# A helical minibinder against an ABM domain protein

The target was an ABM domain-containing protein from Rhodobacterales, possibly a single domain of a longer chain.

Target sequence: MDTQMICHFEVTNFDDWQTAFNADEESRRDAGLSVLQIWRDADSTTHAFALLNVNDRKRADAWITRSNALSSDDASTVTSASHYFIKTA

The site was mostly helical, with a leucine set among charged and small polar side chains and an aspartate-bearing loop alongside. The binder had 88 residues in three helices.

Starting design: SSKQEKEEKAFFKELKKDANILFDKVEEDIENDDVDDIEKELKEFEKKFKSYKGLSPKTKKRASRLLKKIRKVFESELKEYLEKKANQ

Co-folded model of the target and the binder:
């Protein structure tokens, strides 16, 4: 049964976010997450969207908690994050 | 300055990288019921980044706050593990 996760990040700048996001690839892989698609907002540089495949829901939940902690405040490219677990309808 | 900004970005990049490595190790240790060294490793991680010189006073406070949040995540994961272990 395939589970996916849609992420919406409010970011300081998309290119800076993407660099930081890509640097986290090993941690995501260890959490059973693999990126399927990344989008930028068509009208701004302050929103990023990602679709990820989820192979381990428990580790994905832990990754979200850790990611939110690591994105806390002024040293982060992420100012807000939302994560939604989804399945094919 | 640009040099100061670059140094501070590198500091947080390394801190987050090391934090993620430690998170992965802790998760593996919990899965293997081998949690005896986690506090020691967390303290070594914190010492590395608390002893760093070269941050402005404002950025140093922000780094301290980030380290506290990271510790809180580790403590929550360990607490959850210990509660589950006690209920077996």
């Amino acid at each position: 049964m395939d589970t996916q996760m849609i992420c919406h990040f409010e970011v300081t700048n998309f290119d800076d976010w993407q660099t930081a996001f890509n640097a986290d690839e090993e941690s995501r892989r260890d959490a059973g997450l693999s990126v399927l698609q990344i989008w930028r907002d068509a009208d701004s540089t302050t929103h990023a969207f990602a679709l990820l495949n989820v192979n381990d829901r428990k580790r994905a939940d832990a990754w979200i908690t850790r990611s939110n902690a690591l994105s806390s405040d002024d040293a982060s490219t992420v100012t807000s994050a939302s994560h939604y677990f989804i399945k094919t309808a | 300055s640009s040099k100061q900004e670059k140094e501070e970005k590198a500091f947080f990049k390394e801190l987050k990288k090391d934090a993620n490595i430690l998170f992965d190790k802790v998760e593996e240790d919990i899965e293997n019921d081998d949690v005896d060294d986690i506090e020691k490793e967390l303290k070594e991680f914190e010492k590395k980044f608390k002893s760093y010189k070269g941050l402005s006073p404002k950025t140093k406070k922000r780094a301290s706050r980030l380290l506290k949040k990271i510790r809180k995540v580790f403590e929550s994961e360990l607490k959850e593990y210990l509660e589950k272990k006690a209920n077996q």

All structures and binding effects described here came from computational prediction, and none was measured in a laboratory. Each step altered the incumbent, meaning the best design so far, and was judged against it. Changes always refer to binder residues.

## Helices 1 and 3 facing the target's Leu70

Step 1 changed Lys16 to Val, Arg62 to Phe, Ile70 to Val and Lys84 to Trp, and the binder ended up with far weaker predicted binding. Lys16 had hydrogen-bonded to the backbone of the target's Leu70, Ile70 had packed against that leucine, and Arg62 had paired with the target's Asp74. Valine cannot make that hydrogen bond, nor phenylalanine that salt bridge, but the variant could not be placed reliably and no single cause stood out.

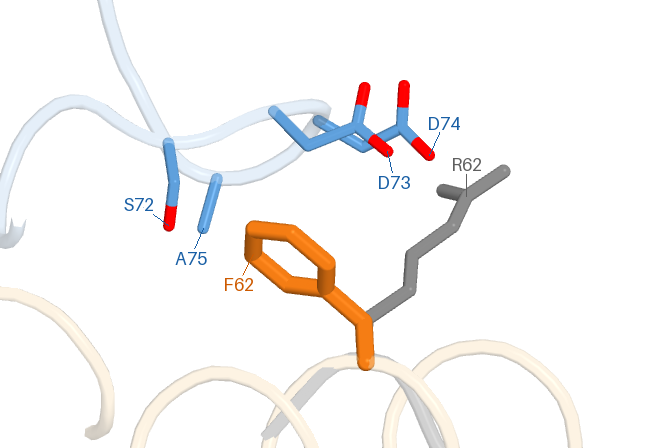
Arg62 to Phe, laid onto the earlier pose near the target's Asp73 and Asp74, with the old side chain gray, the new one orange and target residues blue. Each close-up shows one of several predicted models, with close polar atoms joined by dashes; the description keeps to bonds found in a majority of the models.

In step 2, the predicted outcome for Phe12 to Tyr, Glu27 to Arg, Arg62 to Ala and Leu66 to Phe was a large loss. Glu27 had formed salt bridges with the target's Arg59 and Arg66, so an arginine there may have been repelled. Alanine also removed the charge at 62, and phenylalanine enlarged a side chain touching the target's Leu70. No trustworthy pose emerged.

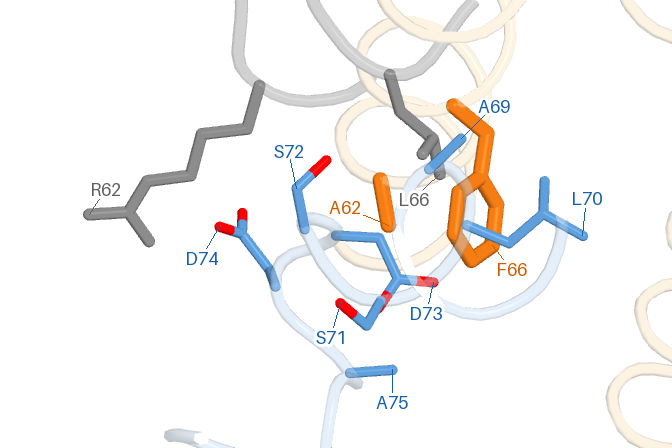
Leu66 to Phe and Arg62 to Ala, with the target's Leu70, Asp73 and Asp74.

With Lys16 to Arg and Glu27 to Asn in step 3, binding was expected to decrease. Arginine kept the charge at 16 but altered the group that had reached the target's backbone, while asparagine offered its arginines no negative charge. Either could have mattered, and the pose was uncertain.

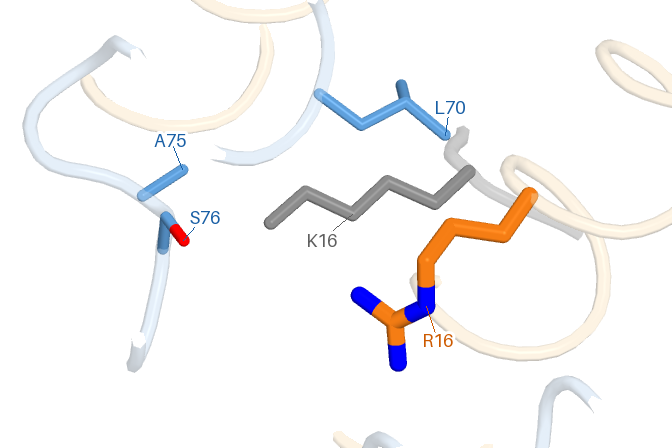
Lys16 to Arg, with the target's Leu70, Ala75 and Ser76.

Step 4 changed only Phe12 to Trp: predicted binding deteriorated sharply. Phe12, in helix 1, had made no steady target contact, so no lost interaction explained why the variant lacked a dependable pose. The larger ring may have crowded the target's loop or the binder itself.

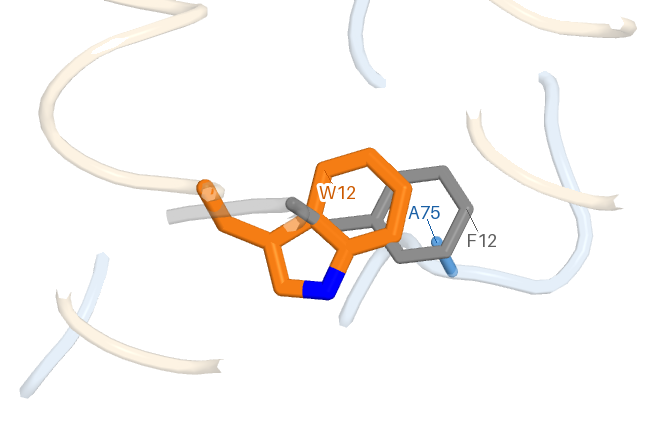
Phe12 to Trp, with the target's Ala75.

As for step 5, with Phe23 to Tyr, Asp24 to His, Ile70 to Val and Glu77 to Leu, the binder was predicted to bind much worse. Phe23 had packed against the target's Arg66 and Leu70, and Glu77 had paired with that arginine. Adding a hydroxyl, trimming Ile70 and removing Glu77's charge were all plausible costs, which a doubtful pose could not separate. The starting design remained the incumbent.

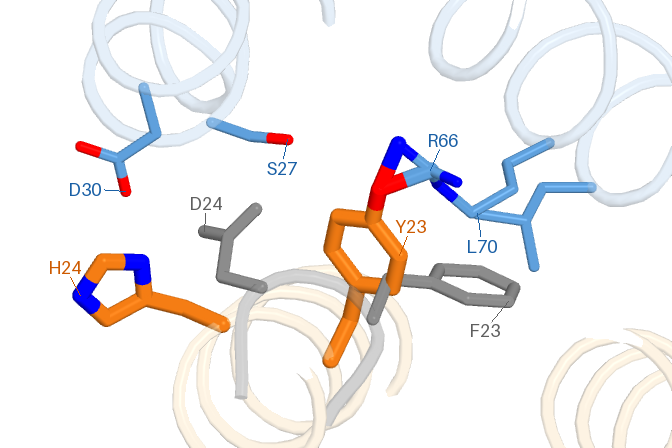
Asp24 to His and Phe23 to Tyr, with the target's Asp30, Arg66 and Leu70.

## Helix 2 and the charged rim

In step 6, the computed outcome for Glu44 to Asn was a wash. This helix 2 position made no steady target contact with either side chain, and the change was not kept.

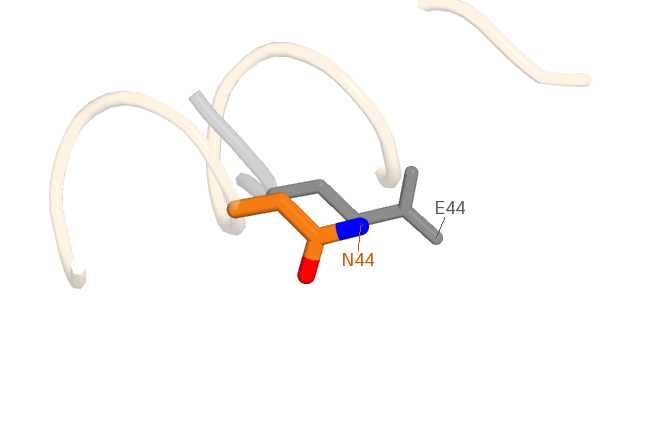
Glu44 to Asn, with no target residue close enough to draw.

Once Asp24 to Gln and Lys84 to Glu were made in step 7, binding was expected to increase greatly. The binder's Asp24 had sat close to the target's Asp30, like charge against like, whereas neutral glutamine packed against it. In helix 3, Lys84 had lacked a steady partner, but glutamate formed a salt bridge with the target's Lys58. Both changes plausibly improved the charge match, though neither was tested alone. This variant became the incumbent.

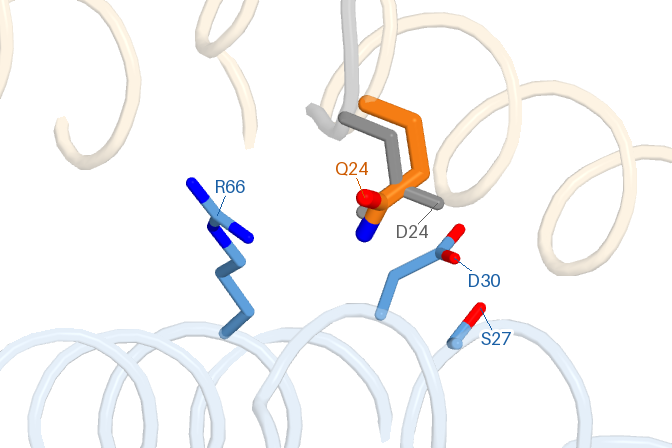
Asp24 to Gln, with the target's Ser27, Asp30 and Arg66.

## Around the target's Thr65, Arg66 and acidic loop

Step 8 changed Phe12 to Leu, Asn20 to Arg, Phe23 to Leu and Leu66 to Gln: modelled binding fell steeply. In the incumbent, Phe12 touched the target's Asp73 and Ala75, and Asn20 hydrogen-bonded to the target's Asp24. Phe23 and Leu66 both lay against the target's Leu70, so shrinking one and making the other polar may have weakened that hydrophobic patch. The variant's placement was too uncertain to tell.

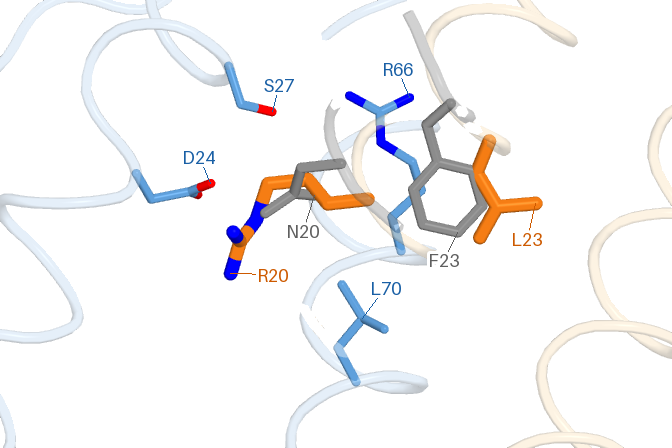
Asn20 to Arg and Phe23 to Leu, with the target's Asp24, Arg66 and Leu70.

With Val73 to Phe in step 9, the binder ended up far worse in predicted binding. Val73, in helix 3, had packed against the target's Thr65. No credible pose was found with phenylalanine, suggesting too little room for a ring between the helices.

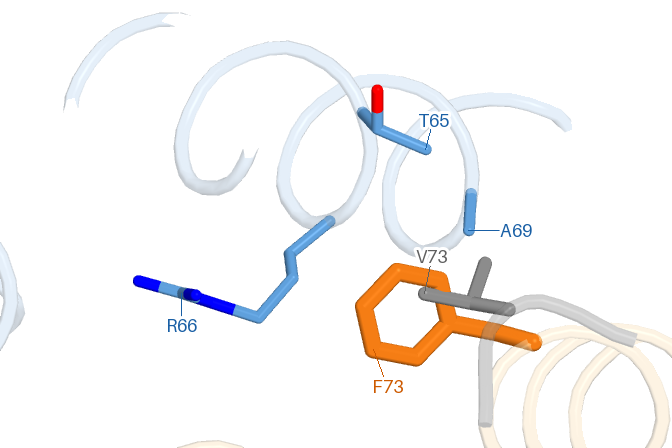
Val73 to Phe, with the target's Thr65, Arg66 and Ala69.

For Arg65 to Lys in step 10, the predicted outcome was neither gain nor loss. Arginine had formed a salt bridge with the target's Asp74, while the shorter lysine made no steady contact. That bridge apparently contributed little, as is common for pairs exposed to water. The incumbent stood.

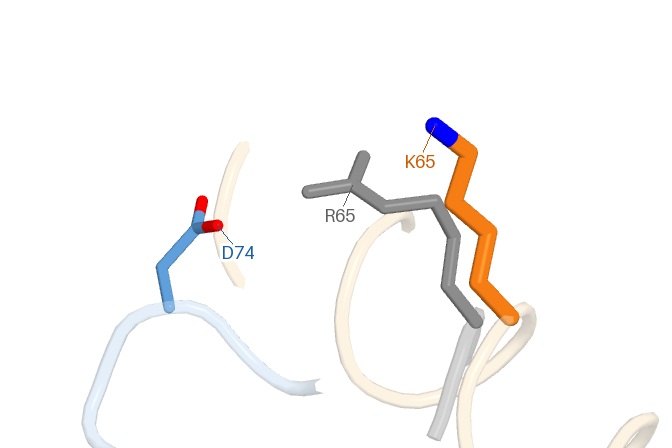
Arg65 to Lys, with the target's Asp74.

When step 11 changed Glu27 to Asp, binding was expected to increase. Glutamate had packed against the target's Arg59 and paired with its Arg66, and aspartate kept only the salt bridge. The contacts alone did not explain the gain, although a shorter acid has less flexibility to give up on binding. Asp27 was carried forward.

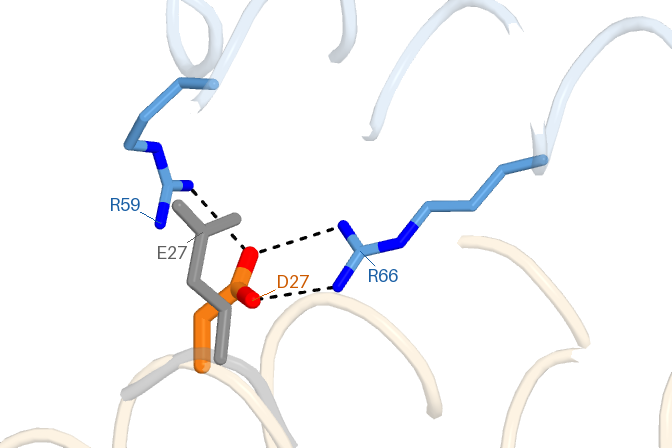
Glu27 to Asp, with the target's Arg59 and Arg66.

## The flanks of the binding face

Step 12 changed Val35 to Thr: predicted binding held steady. Neither of these similarly shaped side chains engaged the target from helix 2. Elsewhere, Gln24 regained its packing on the target's Asp30, to no evident benefit, and the incumbent stayed.

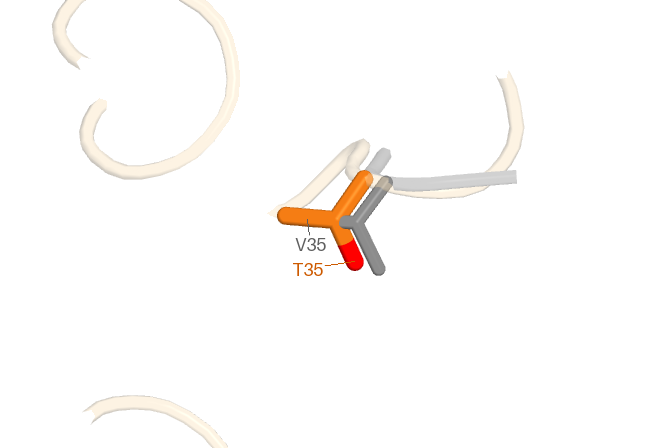
Val35 to Thr, with no target residue near enough to show.

As for step 13, with Lys60 to Gln, Arg65 to Lys, Phe74 to Val and Leu82 to Lys, the binder was predicted to bind better. None of the new helix 3 side chains touched the target steadily. The bridge from position 65 to the target's Asp74 disappeared, as did Leu66's packing on the target's Leu70, so the contacts left the gain unexplained. Arg65 to Lys alone had been neutral earlier, hinting that the other changes contributed. All four entered the incumbent.

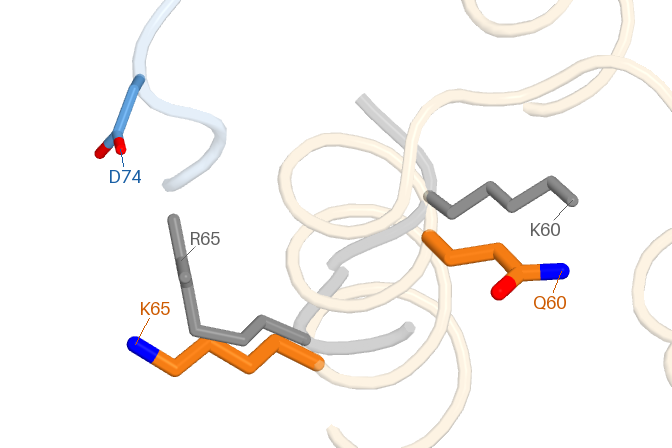
Arg65 to Lys and Lys60 to Gln, with the target's Asp74.

## Helix 1 and the helix 2 surface

In step 14, the computed outcome for Ala19 to Trp was a heavy loss. Alanine had only grazed the target's Leu70. Tryptophan packed against the target's Arg66, Ala69 and Leu70 and hydrogen-bonded to the Arg66 backbone, but the binder shifted. Lys16 lost its bond to the Leu70 backbone, and both it and Phe12 lost contact with the target's Asp73. The ring seemed to win its contacts by displacing more valuable ones.

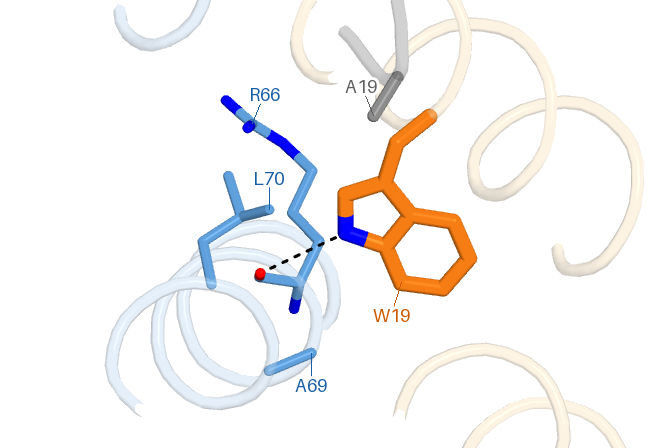
Ala19 to Trp, with the target's Arg66, Ala69 and Leu70.

With Val35 to Thr and Phe45 to Tyr in step 15, binding was expected to stay level. Each added a hydroxyl to helix 2 without creating a steady target contact, and neither was kept.

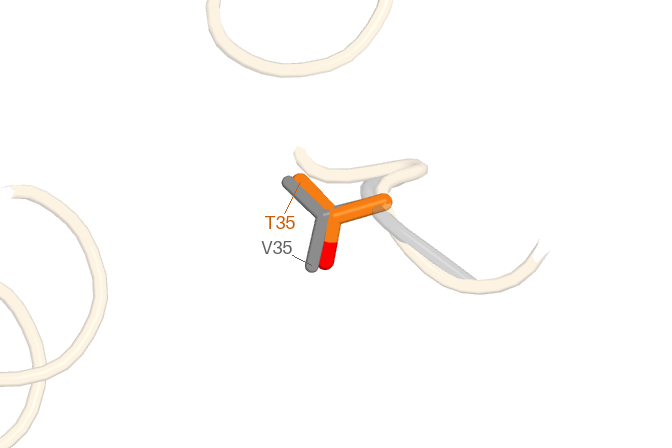
Val35 to Thr, with no target residue within drawing range.

Step 16 changed Asn32 to Glu and Ile38 to Val: modelled binding was about the same. These positions, in helices 1 and 2 respectively, stayed out of steady contact. Ala19 now packed against the target's Leu70, but the incumbent was retained.

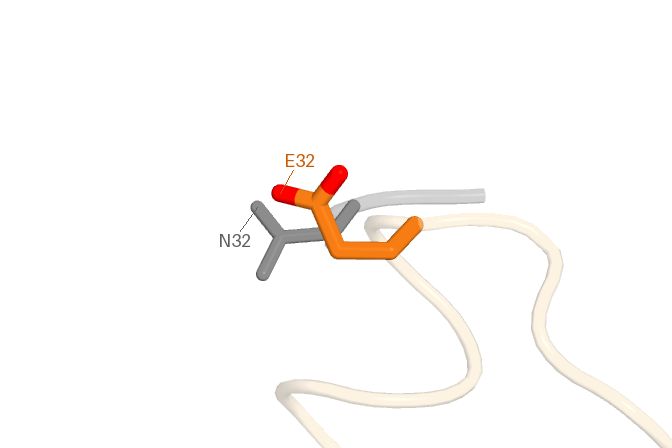
Asn32 to Glu, with no target residue close enough to appear.

With Phe23 to Met in step 17, the binder ended up with much poorer predicted binding. Methionine still touched the target's Arg66 and Leu70, but Lys16 and Lys69 lost their hydrogen bonds to the target's Leu70 backbone and Ser72, respectively. Phe12 left the target's Asp73, and new contacts with the acidic loop did not compensate. The rigid, flat ring probably seated the binder in a way that a flexible chain could not.

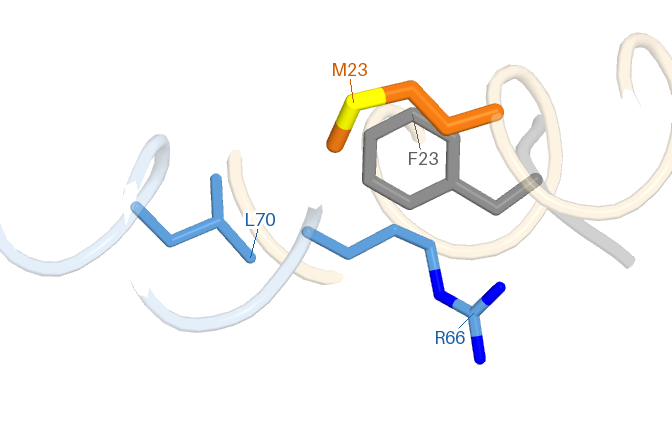
Phe23 to Met, with the target's Arg66 and Leu70.

In step 18, the predicted outcome for Lys3 to Pro, Phe12 to Ile, Val35 to Thr and Glu44 to Lys was a wash. Ile12 only brushed the target's Asp73, where phenylalanine had packed, and the other three made no steady contact. Lys69 lost its hydrogen bond to the target's Ser72, while Leu66 gained packing on the target's Leu70 and Asp73, perhaps an even trade. The incumbent stayed.

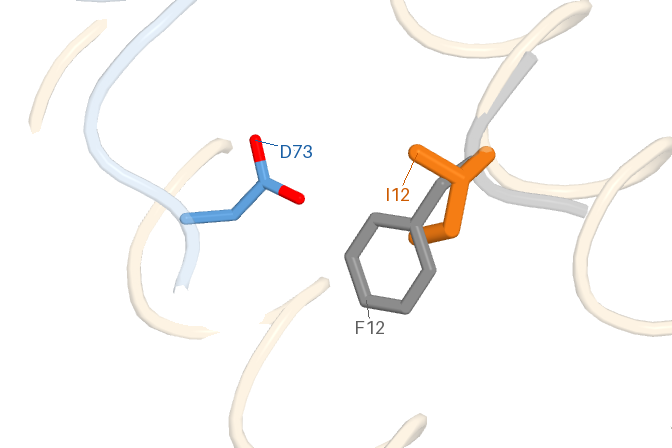
Phe12 to Ile, with the target's Asp73.

## The interface as a whole

The best design came from step 13 and carried Asp24 to Gln, Glu27 to Asp, Lys60 to Gln, Arg65 to Lys, Phe74 to Val, Leu82 to Lys and Lys84 to Glu. Its interface was modelled confidently, and its predicted binding was far better than at the start.

Final design: SSKQEKEEKAFFKELKKDANILFQKVDEDIENDDVDDIEKELKEFEKKFKSYKGLSPKTQKRASKLLKKIRKVVESELKEYKEEKANQ

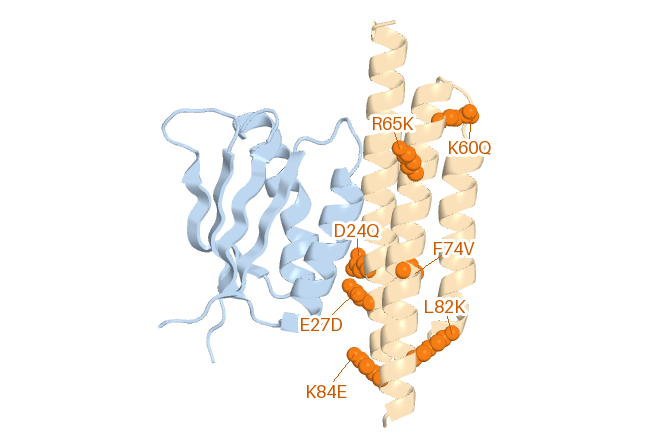
The final complex, with the target pale blue, the binder pale orange and side chains that differ from the start as orange spheres.

The predictions favored a snug hydrophobic center, with the binder's Phe23 and Ile70 against the target's Leu70, a compact Val73 against its Thr65, and a small residue at binder position 19. Around that center they favored complementary charges: acids at binder positions 27 (preferably aspartate) and 77 for the target's Arg66, an acid at 84 for its Lys58, and Lys16 and Arg62 for its Asp73. The binder's Lys16 and Lys69 also supplied hydrogen bonds, though several of these positions were never tested singly.

The predictions argued against added bulk at binder positions 12, 19 and 73, against exchanging the ring at 23 for a flexible chain, and, less directly, against an acid at 24 facing the target's Asp30.